Side-chain swaps in a nanobody against an Ltp-like helix-turn-helix domain

The target was the Ltp-like HTH domain-containing protein, a putative host cell surface-exposed lipoprotein, from Microlunatus sp. Gsoil 973: MGGMSKKGLIDQLSSPYGEGFDRADAKFAVNHITVNWNHQAALSAESYLEMGGMSESALIDQLHSPYGEQFTLKQARYGAHYAYTHH

The starting binder was a 120-residue nanobody (VHH): QVQLQESGGGLVQAGGSLRLSCAASGSISSFYRMGWYRQAPGKQRELVAHSYIGGLPVYADSVKGRFTISRDNAKNTVYLQMNSLKPEDTAVYYCNAKRGGIFLEEGDYWGQGTQVTVSS

Modelled complex:
């Protein structure tokens, strides 16, 4: 099971092909839930690491991709390090 | 209930092409991420390609330039065009779709897989 970034969830909720919410409403909703986004990044990193292993730096790049997973760099570093050292 | 159905697998000679399709049923909205994974006998499942809603595709290094992922969001369908196939591409190819909810209730769905066999 993998995690999802804040921006990824907002994109899904506000996409006309996703849930179709107005983007401001999607941002408001996601910003008012209690979520450990570092933990979401760790879950995502663990999912990738189980699929044939990536270096810690490759995991960071995968998680931080601004057009893909969209974790912040700080979250991506946290998640990749956690998964790599606790895998 | 969401179900993913792959099609398009088969036997092809090296250098040939195949196009895989994966249709999602049971959901009227699309998914944040749809993609393809593959698993050869005795190996771990590996990422082939991801397509992100509103984003850019991501590919494994081993398939870059040969494989193209595309998505039809209106049909909840993802495609994998596989060109210049090599025997090393022989595997079961699995479709995957992922979405989250407002409470981070996740849908992480997998197809049953379609066999691709590339003969020399």
């Amino acid at each position: 099971m993998g995690g999802m970034s804040k921006k990824g969830l907002i994109d899904q909720l506000s996409s006309p092909y996703g849930e179709g919410f107005d983007r401001a409403d999607a941002k408001f909703a996601v910003n008012h839930i209690t979520v450990n986004w570092n933990h979401q990044a760790a879950l995502s990193a663990e999912s990738y690491l189980e699929m044939g292993g990536m270096s810690e730096s490759a995991l960071i790049d995968q998680l931080h991709s601004p057009y893909g997973e969209q974790f912040t760099l700080k979250q991506a570093r946290y998640g990749a390090h956690y998964a790599y050292t606790h895998h | 209930q969401v179900q993913l159905q792959e099609s398009g697998g088969g036997l092809v000679q090296a250098g040939g092409s195949l196009r895989l399709s994966c249709a999602a049923s049971g959901s009227i909205s699309s998914f944040y991420r749809m993609g393809w994974y593959r698993q050869a006998p005795g190996k771990q499942r590996e990422l082939v390609a991801h397509s992100y809603i509103g984003g850019l595709p991501v590919y494994a290094d081993s398939v870059k330039g040969r494989f193209t992922i595309s998505r039809d969001n209106a049909k909840n369908t993802v495609y994998l065009q596989m060109n210049s196939l090599k025997p090393e591409d022989t595997a079961v190819y699995y479709c995957n779709a992922k979405r989250g909810g407002i409470f981070l209730e996740e849908g992480d769905y997998w197809g049953q897989g379609t066999q691709v066999t590339v003969s020399s």

In the starting model, the binder's CDR1 lay against target M4, G8, Q12 and the Y17–E19 stretch, and reached across to E69. CDR2 met target S15, Y17, Y48 and the Y67–E69 loop. CDR3 touched the target's N-terminus, Q12, V30 and I33, while framework residues leaned on Y17, M51 and G52. Numbering runs sequentially along each chain and follows no antibody scheme.

All structures and outcomes here came from computational prediction of the interface, and none was measured. Each design was made from, and compared with, the best one so far, called the parent. Every swap was in the binder.

1. Carrying G100F/G101T, the binder was predicted to interact with the target far more weakly than the parent did. In the parent's CDR3, G100 had hydrogen-bonded through its backbone to target Q12, and G101 had grazed target L9. The design could not be placed reliably on the target. Glycine allows tight turns and close approach, which larger residues may have prevented, though the two swaps could not be judged separately.

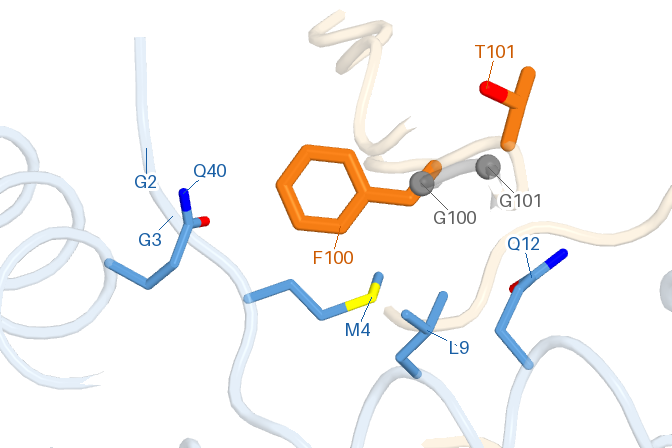
G100F/G101T near target M4, L9, Q12 and Q40, with old side chains in gray, new ones in orange and target residues in blue. Each close-up shows one of several predicted models, with close polar atoms joined by dashes; the discussion ignores those that don't recur across predictions.

2. For predicted binding, I53T/D108L was strongly detrimental. I53 in CDR2 had rested against target S15 and Y17, while D108 in CDR3 had only brushed target M1 and G2. No dependable complex emerged. Threonine offers less nonpolar surface than isoleucine, a plausible cost, but the loss of charge at 108 could also have contributed.

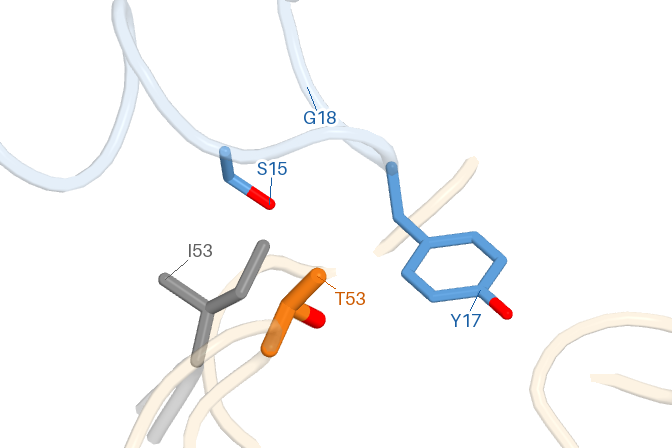
I53T beside target S15, Y17 and G18.

3. Following I102T/L104P, modelled binding was sharply reduced. I102 had made hydrophobic contact with target V30 and I33, and its CDR3 neighbour L104 had no lasting contact. The design's position on the target was uncertain. A hydroxyl may have suited that greasy patch poorly, or proline may have bent the loop unfavorably.

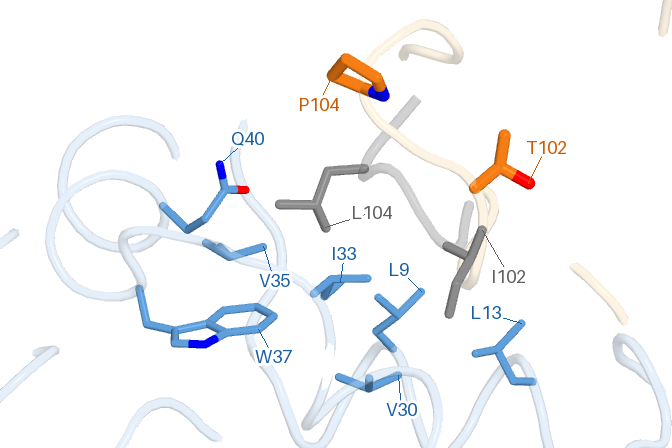
I102T/L104P overlaid on the parent's pose, near target L9, V30, I33 and V35.

4. Set against S29N/K98G, the parent was predicted to be much the better binder. S29 in CDR1 had lain on target G18 and hydrogen-bonded to E19, and K98 in CDR3 had bonded to the backbone of target G3. Both swaps thus altered polar contacts, but without a trustworthy model of the complex, the loss could not be traced to either.

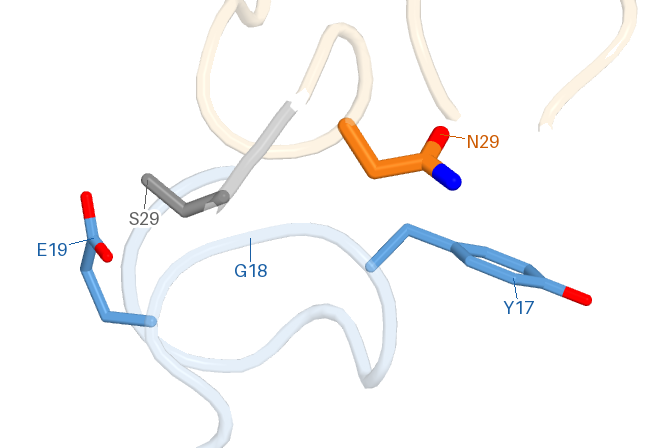
S29N overlaid on the parent's pose, beside target Y17, G18 and E19.

5. When it came to R33Y, computed binding got far worse. R33 in CDR1 had formed a salt bridge with target E69, and the design had no convincing pose. Tyrosine can donate a hydrogen bond but cannot balance a carboxylate's charge. Since this swap came alone, it suggested that the ion pair was an important anchor.

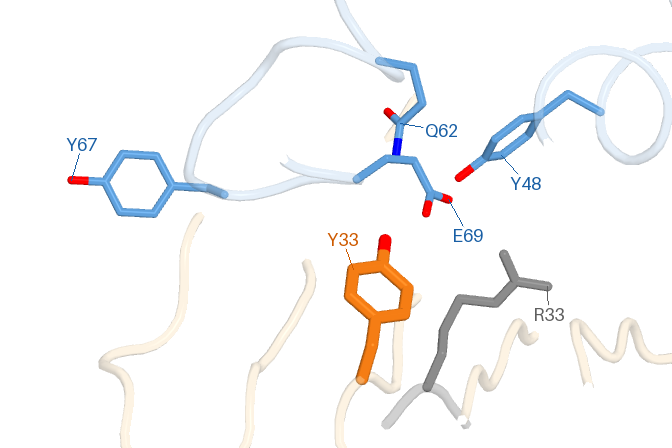
R33Y among target Y48, Q62, Y67 and E69.

6. With L56N/P57F, the binder formed a stronger predicted interaction than the parent. In CDR2, L56 had lain against target Y67 and shared a backbone hydrogen bond with it. N56 still rested on Y67 and bonded to the backbone of both Y67 and G68, as suits a small amide beside an exposed loop. F57 only skimmed Y67, though replacing proline, which had no steady contact, may have relaxed the binder's backbone.

Elsewhere, binder Y32 traded its bonds to target G68 and Q70 for ones to Q12 and E69, framework R45 gained a bond to the target M51 backbone, and I53 left target Y17. Neither swap could take sole credit, and both went into the new parent.

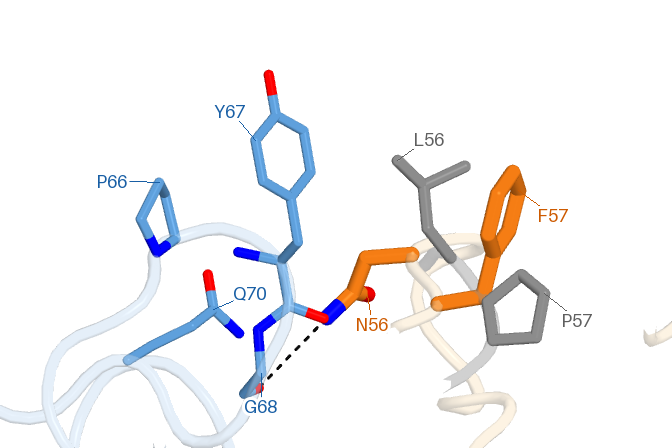
L56N/P57F along target P66, Y67, G68 and Q70.

7. Y52R was highly detrimental to modelled binding. Y52 in CDR2 had hydrogen-bonded to target Y48 and E69 while lying against G68 and E69. Arginine might in principle have paired with E69, yet no reliable arrangement was found. A flexible cation was probably a poor substitute for the ring, especially with binder R33 already serving that glutamate.

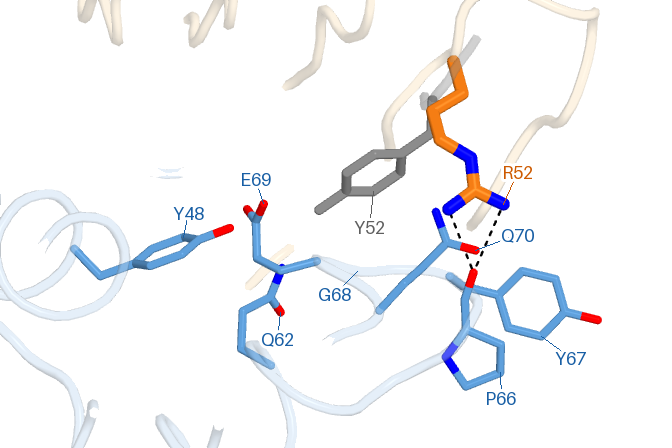
Y52R facing target Y48, Q62, G68 and E69.

8. After N56K, predicted binding was reduced. Lysine still leaned on target Y67, but a bond to the P66 backbone replaced asparagine's bonds to Y67 and G68. Framework Q44 and R45 also lost contacts with target G52 and M51, respectively. The shorter amide, able both to donate and to accept hydrogen bonds, seemed the better fit for this loop.

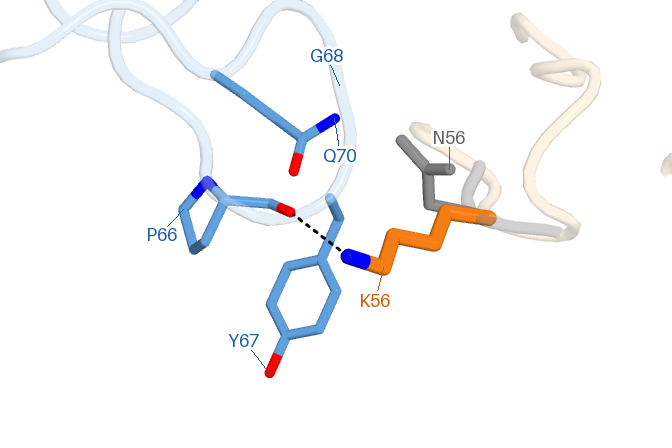
N56K next to target P66, Y67 and G68.

9. Compared with R33K/Y52S, the parent was expected to bind far better. R33 and Y52 had each engaged both target Y48 and E69, and the design did not settle into a credible complex. Lysine kept the charge and serine kept a hydroxyl, but the broad guanidinium group and the aromatic ring were gone. Either loss might have been enough.

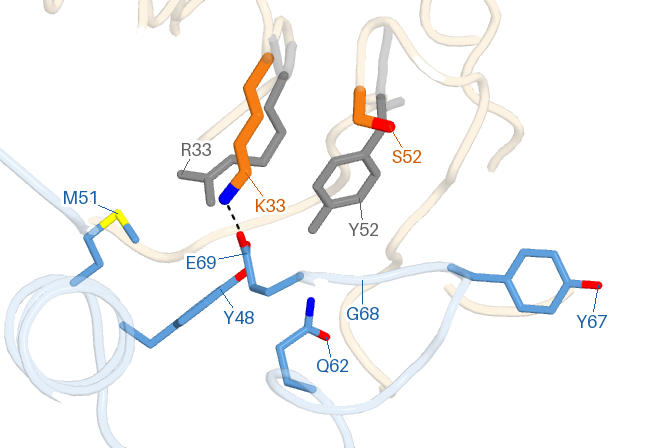
R33K/Y52S near target Y48, Q62, G68 and E69.

10. As for K98G/I102P, computed binding stayed about where it was. G98 gave up lysine's contacts with target G2 and G3. In this parent I102 lay against target L9, V35, W37 and Q40, and proline, also nonpolar, kept all of these except W37. Hydrogen bonds from binder Y32, R33 and Q44 were lost too, so the contacts did not explain the tie. K98 was apparently dispensable in this combination, and the parent was retained.

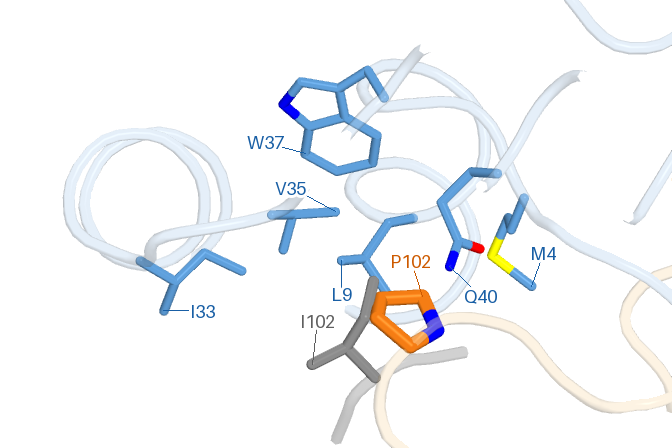
I102P against target L9, V35, W37 and Q40.

11. Bearing N56I/L104H, the binder made a much weaker predicted interaction than the parent. N56 had bonded to the backbone of target Y67 and G68, and L104 in this parent had rested on target Q12 and E19. The new pose was too uncertain to read. Isoleucine's side chain cannot hydrogen-bond, but the starting binder had docked with leucine at 56, so branching near the backbone, or the histidine, may also have mattered.

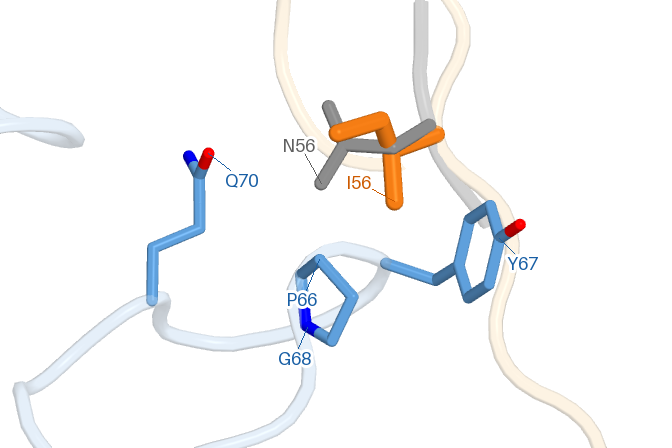
N56I overlaid on the parent's pose, by target P66, Y67 and G68.

12. F31G/I53L was very unfavorable for predicted binding. F31 in CDR1 had hardly touched target Q12, whereas I53 had sat against target D11, Q12 and S15. No secure placement resulted. Leucine's different branching may have fitted that helical surface badly, or removing the phenyl ring may have loosened CDR1 from within.

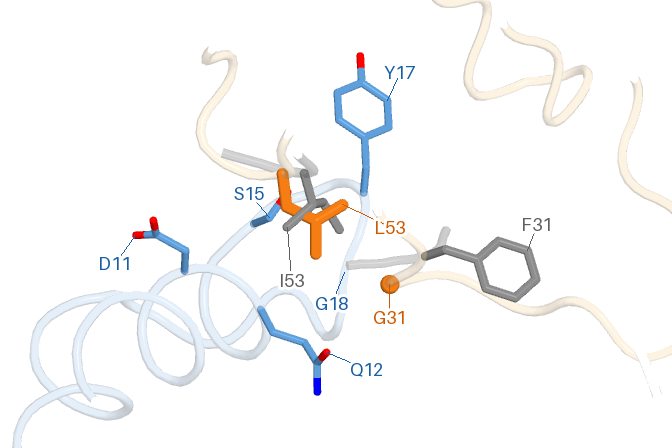
F31G/I53L near target D11, Q12, S15 and Y17.

13. Following Y52A, modelled binding fell steeply. Alanine removed both the ring that had covered target G68 and E69 and the hydroxyl available to Y48 and E69, and the binder could no longer be positioned with confidence. Together with Y52R, this suggested a need for some feature of tyrosine, without showing which.

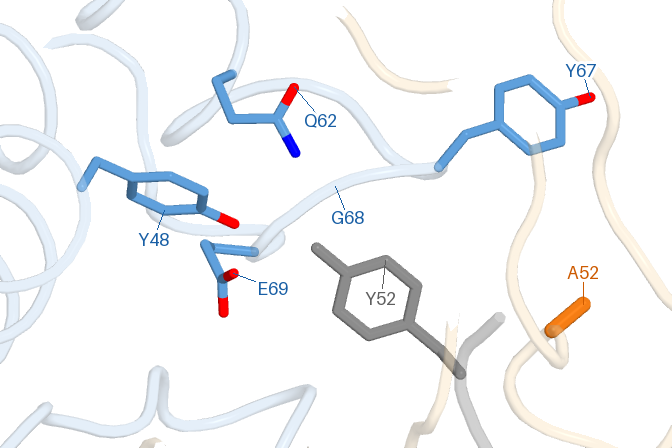
Y52A opposite target Y48, G68 and E69.

14. With K98Y in place, the parent was predicted to be outperformed. Lysine had touched target G2 and bonded to the G3 backbone, while tyrosine both lay on G2 and bonded to its backbone. A flat, fairly rigid ring may suit the exposed main chain of these glycines better than a flexible cation does. The gain came even though binder S30 lost its hold on target Y17 and R33 lost its bond to target Y48. K98Y was carried forward.

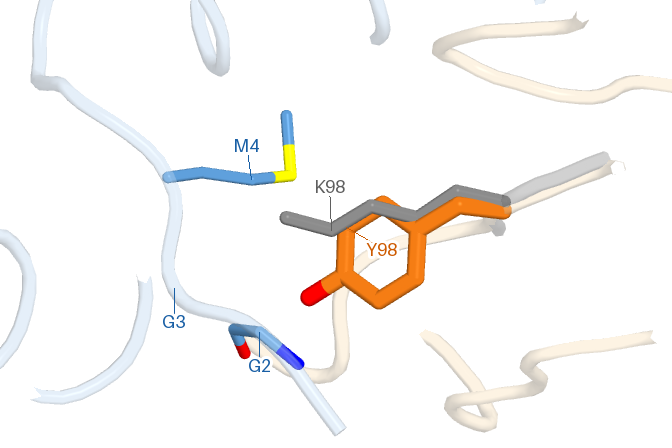
K98Y beside target G2, G3 and M4.

15. When it came to H50A/I53W, predicted binding got much worse. H50 in CDR2 had rested against target Y48 and hydrogen-bonded to it, and alanine did neither. W53 kept target Q12 and S15 but lost D11. Binder Y32 found new backbone partners and N56 moved a bond from target Y67 to P66, while R45 and Y52 lost bonds to target M51 and Q62, respectively. A gap at Y48, the bulk of tryptophan, or both may have shifted the binder.

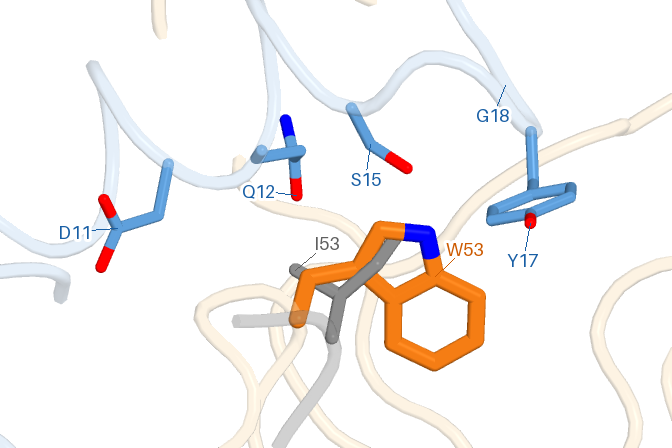
I53W near target D11, Q12 and S15.

16. For computed binding, Y52F/V58Y was roughly neutral. F52 stayed against target G68 and E69 but lacked tyrosine's hydrogen bonds to Y48, Q62 and E69. Further along CDR2, V58 had touched only target Y67, whereas Y58 bonded to D61 and spread over D61, Q62, S65, Y67 and G68. Binder I102 lost target V35. Either the hydroxyl at 52 mattered little or Y58 made up for it. The parent stayed.

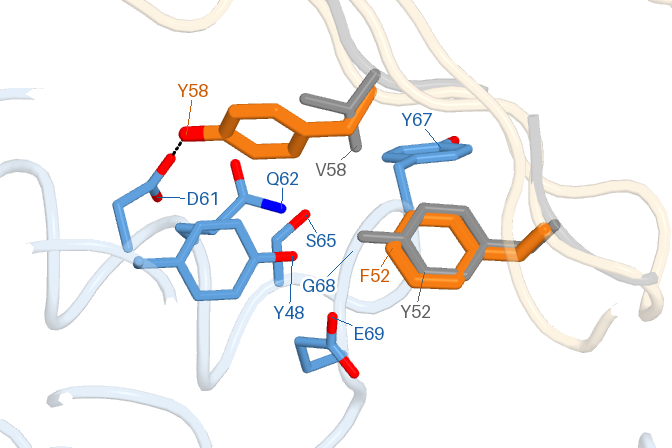
Y52F/V58Y among target Y48, D61, Q62, Y67 and E69.

17. With V58Y alone, modelled binding was essentially unaltered, and the swap was not kept. Y58 made the same broad contact, including the bond to target D61, and binder I102 again lost target V35. The larger footprint brought no net benefit, perhaps because burying polar groups has a cost. Since design 16 fared similarly, the hydroxyl of Y52 appeared dispensable, at least alongside Y58, which pointed to the ring as the essential part.

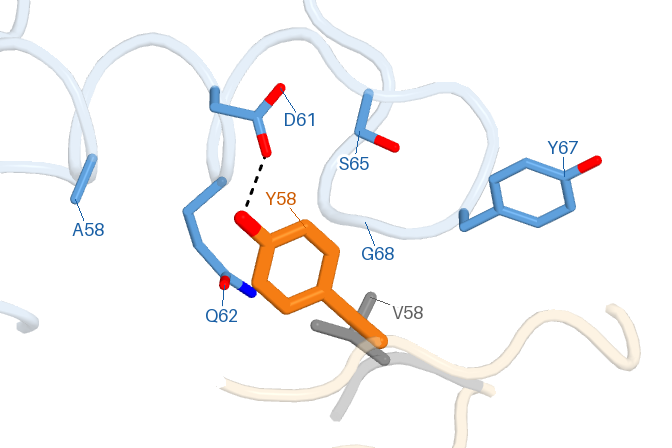
V58Y against target D61, Q62, S65 and Y67.

18. Under V58Y/E105P, the parent was about matched in predicted binding. Y58 again bonded to target D61 and lay over Q62, S65, Y67 and G68. Neither glutamate nor proline at 105 in CDR3 made a lasting contact, which may be why that swap was tolerated. Binder Y32 lost its backbone bond to target Q12, and I102 lost target V35. Neither swap was taken up.

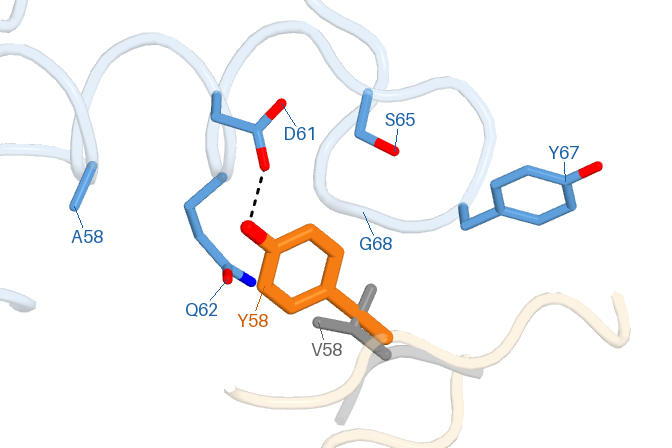
V58Y near target D61, Q62, Y67 and G68.

19. Carrying G107S/D108P, the binder was predicted to interact more strongly than the parent. Near the end of CDR3, G107 had just grazed target M1, and serine now bonded to its backbone. D108 had leaned on M1, whereas proline lay against target M51, a natural partner for a nonpolar ring.

Binder R99 and G101 gained backbone bonds to target Q12, and E105 came to rest on target M1. Meanwhile Y32 lost its bond to Q12, I53 left target D11, and I102 left target W37. Replacing glycine and adding proline may have stiffened CDR3 in a useful shape, though neither swap was tested alone. Both were kept.

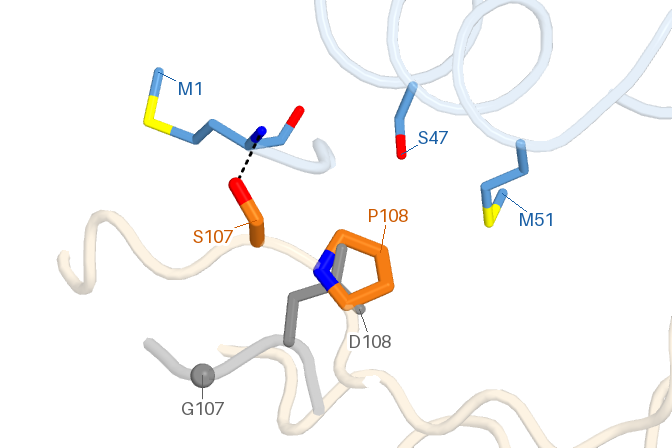
G107S/D108P beside target M1, S47 and M51.

Design 19 was the best overall, with a confidently modelled interface and far better predicted binding than the start. It carried L56N/P57F/K98Y/G107S/D108P: QVQLQESGGGLVQAGGSLRLSCAASGSISSFYRMGWYRQAPGKQRELVAHSYIGGNFVYADSVKGRFTISRDNAKNTVYLQMNSLKPEDTAVYYCNAYRGGIFLEESPYWGQGTQVTVSS

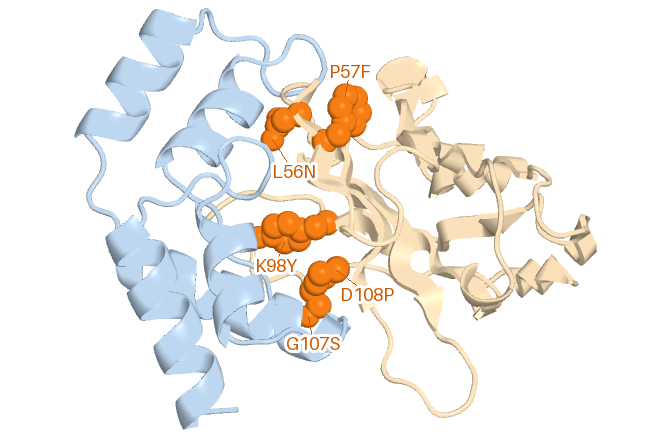
The whole final complex, with the target in pale blue, the binder in pale orange and side chains that differ from the start as orange spheres.

The predictions favored a binder anchored around target Y48 and the Y67–E69 loop. That meant arginine at 33 to pair with E69, an aromatic ring at 52 over G68 and E69, and a small amide at 56, adopted together with F57, for the loop's backbone. At the target's N-terminus they favored tyrosine at 98 against G2, and the S107/P108 pair, which bonded to M1 and joined binder Y37 and W110 on M51. The best model also kept H50 on target Y48, I53 on Q12 and S15, a nonpolar residue at 102 on L9, and glycines at 100 and 101 where the CDR3 backbone met Q12. The case for these was less direct, because they were only changed in pairs.

The clearest things to avoid, by these predictions, were tyrosine at 33, arginine or alanine at 52, and lysine at 56. Every design that replaced I53 also fared much worse, though always with a second swap. Extra contact from tyrosine at 58 brought no predicted gain.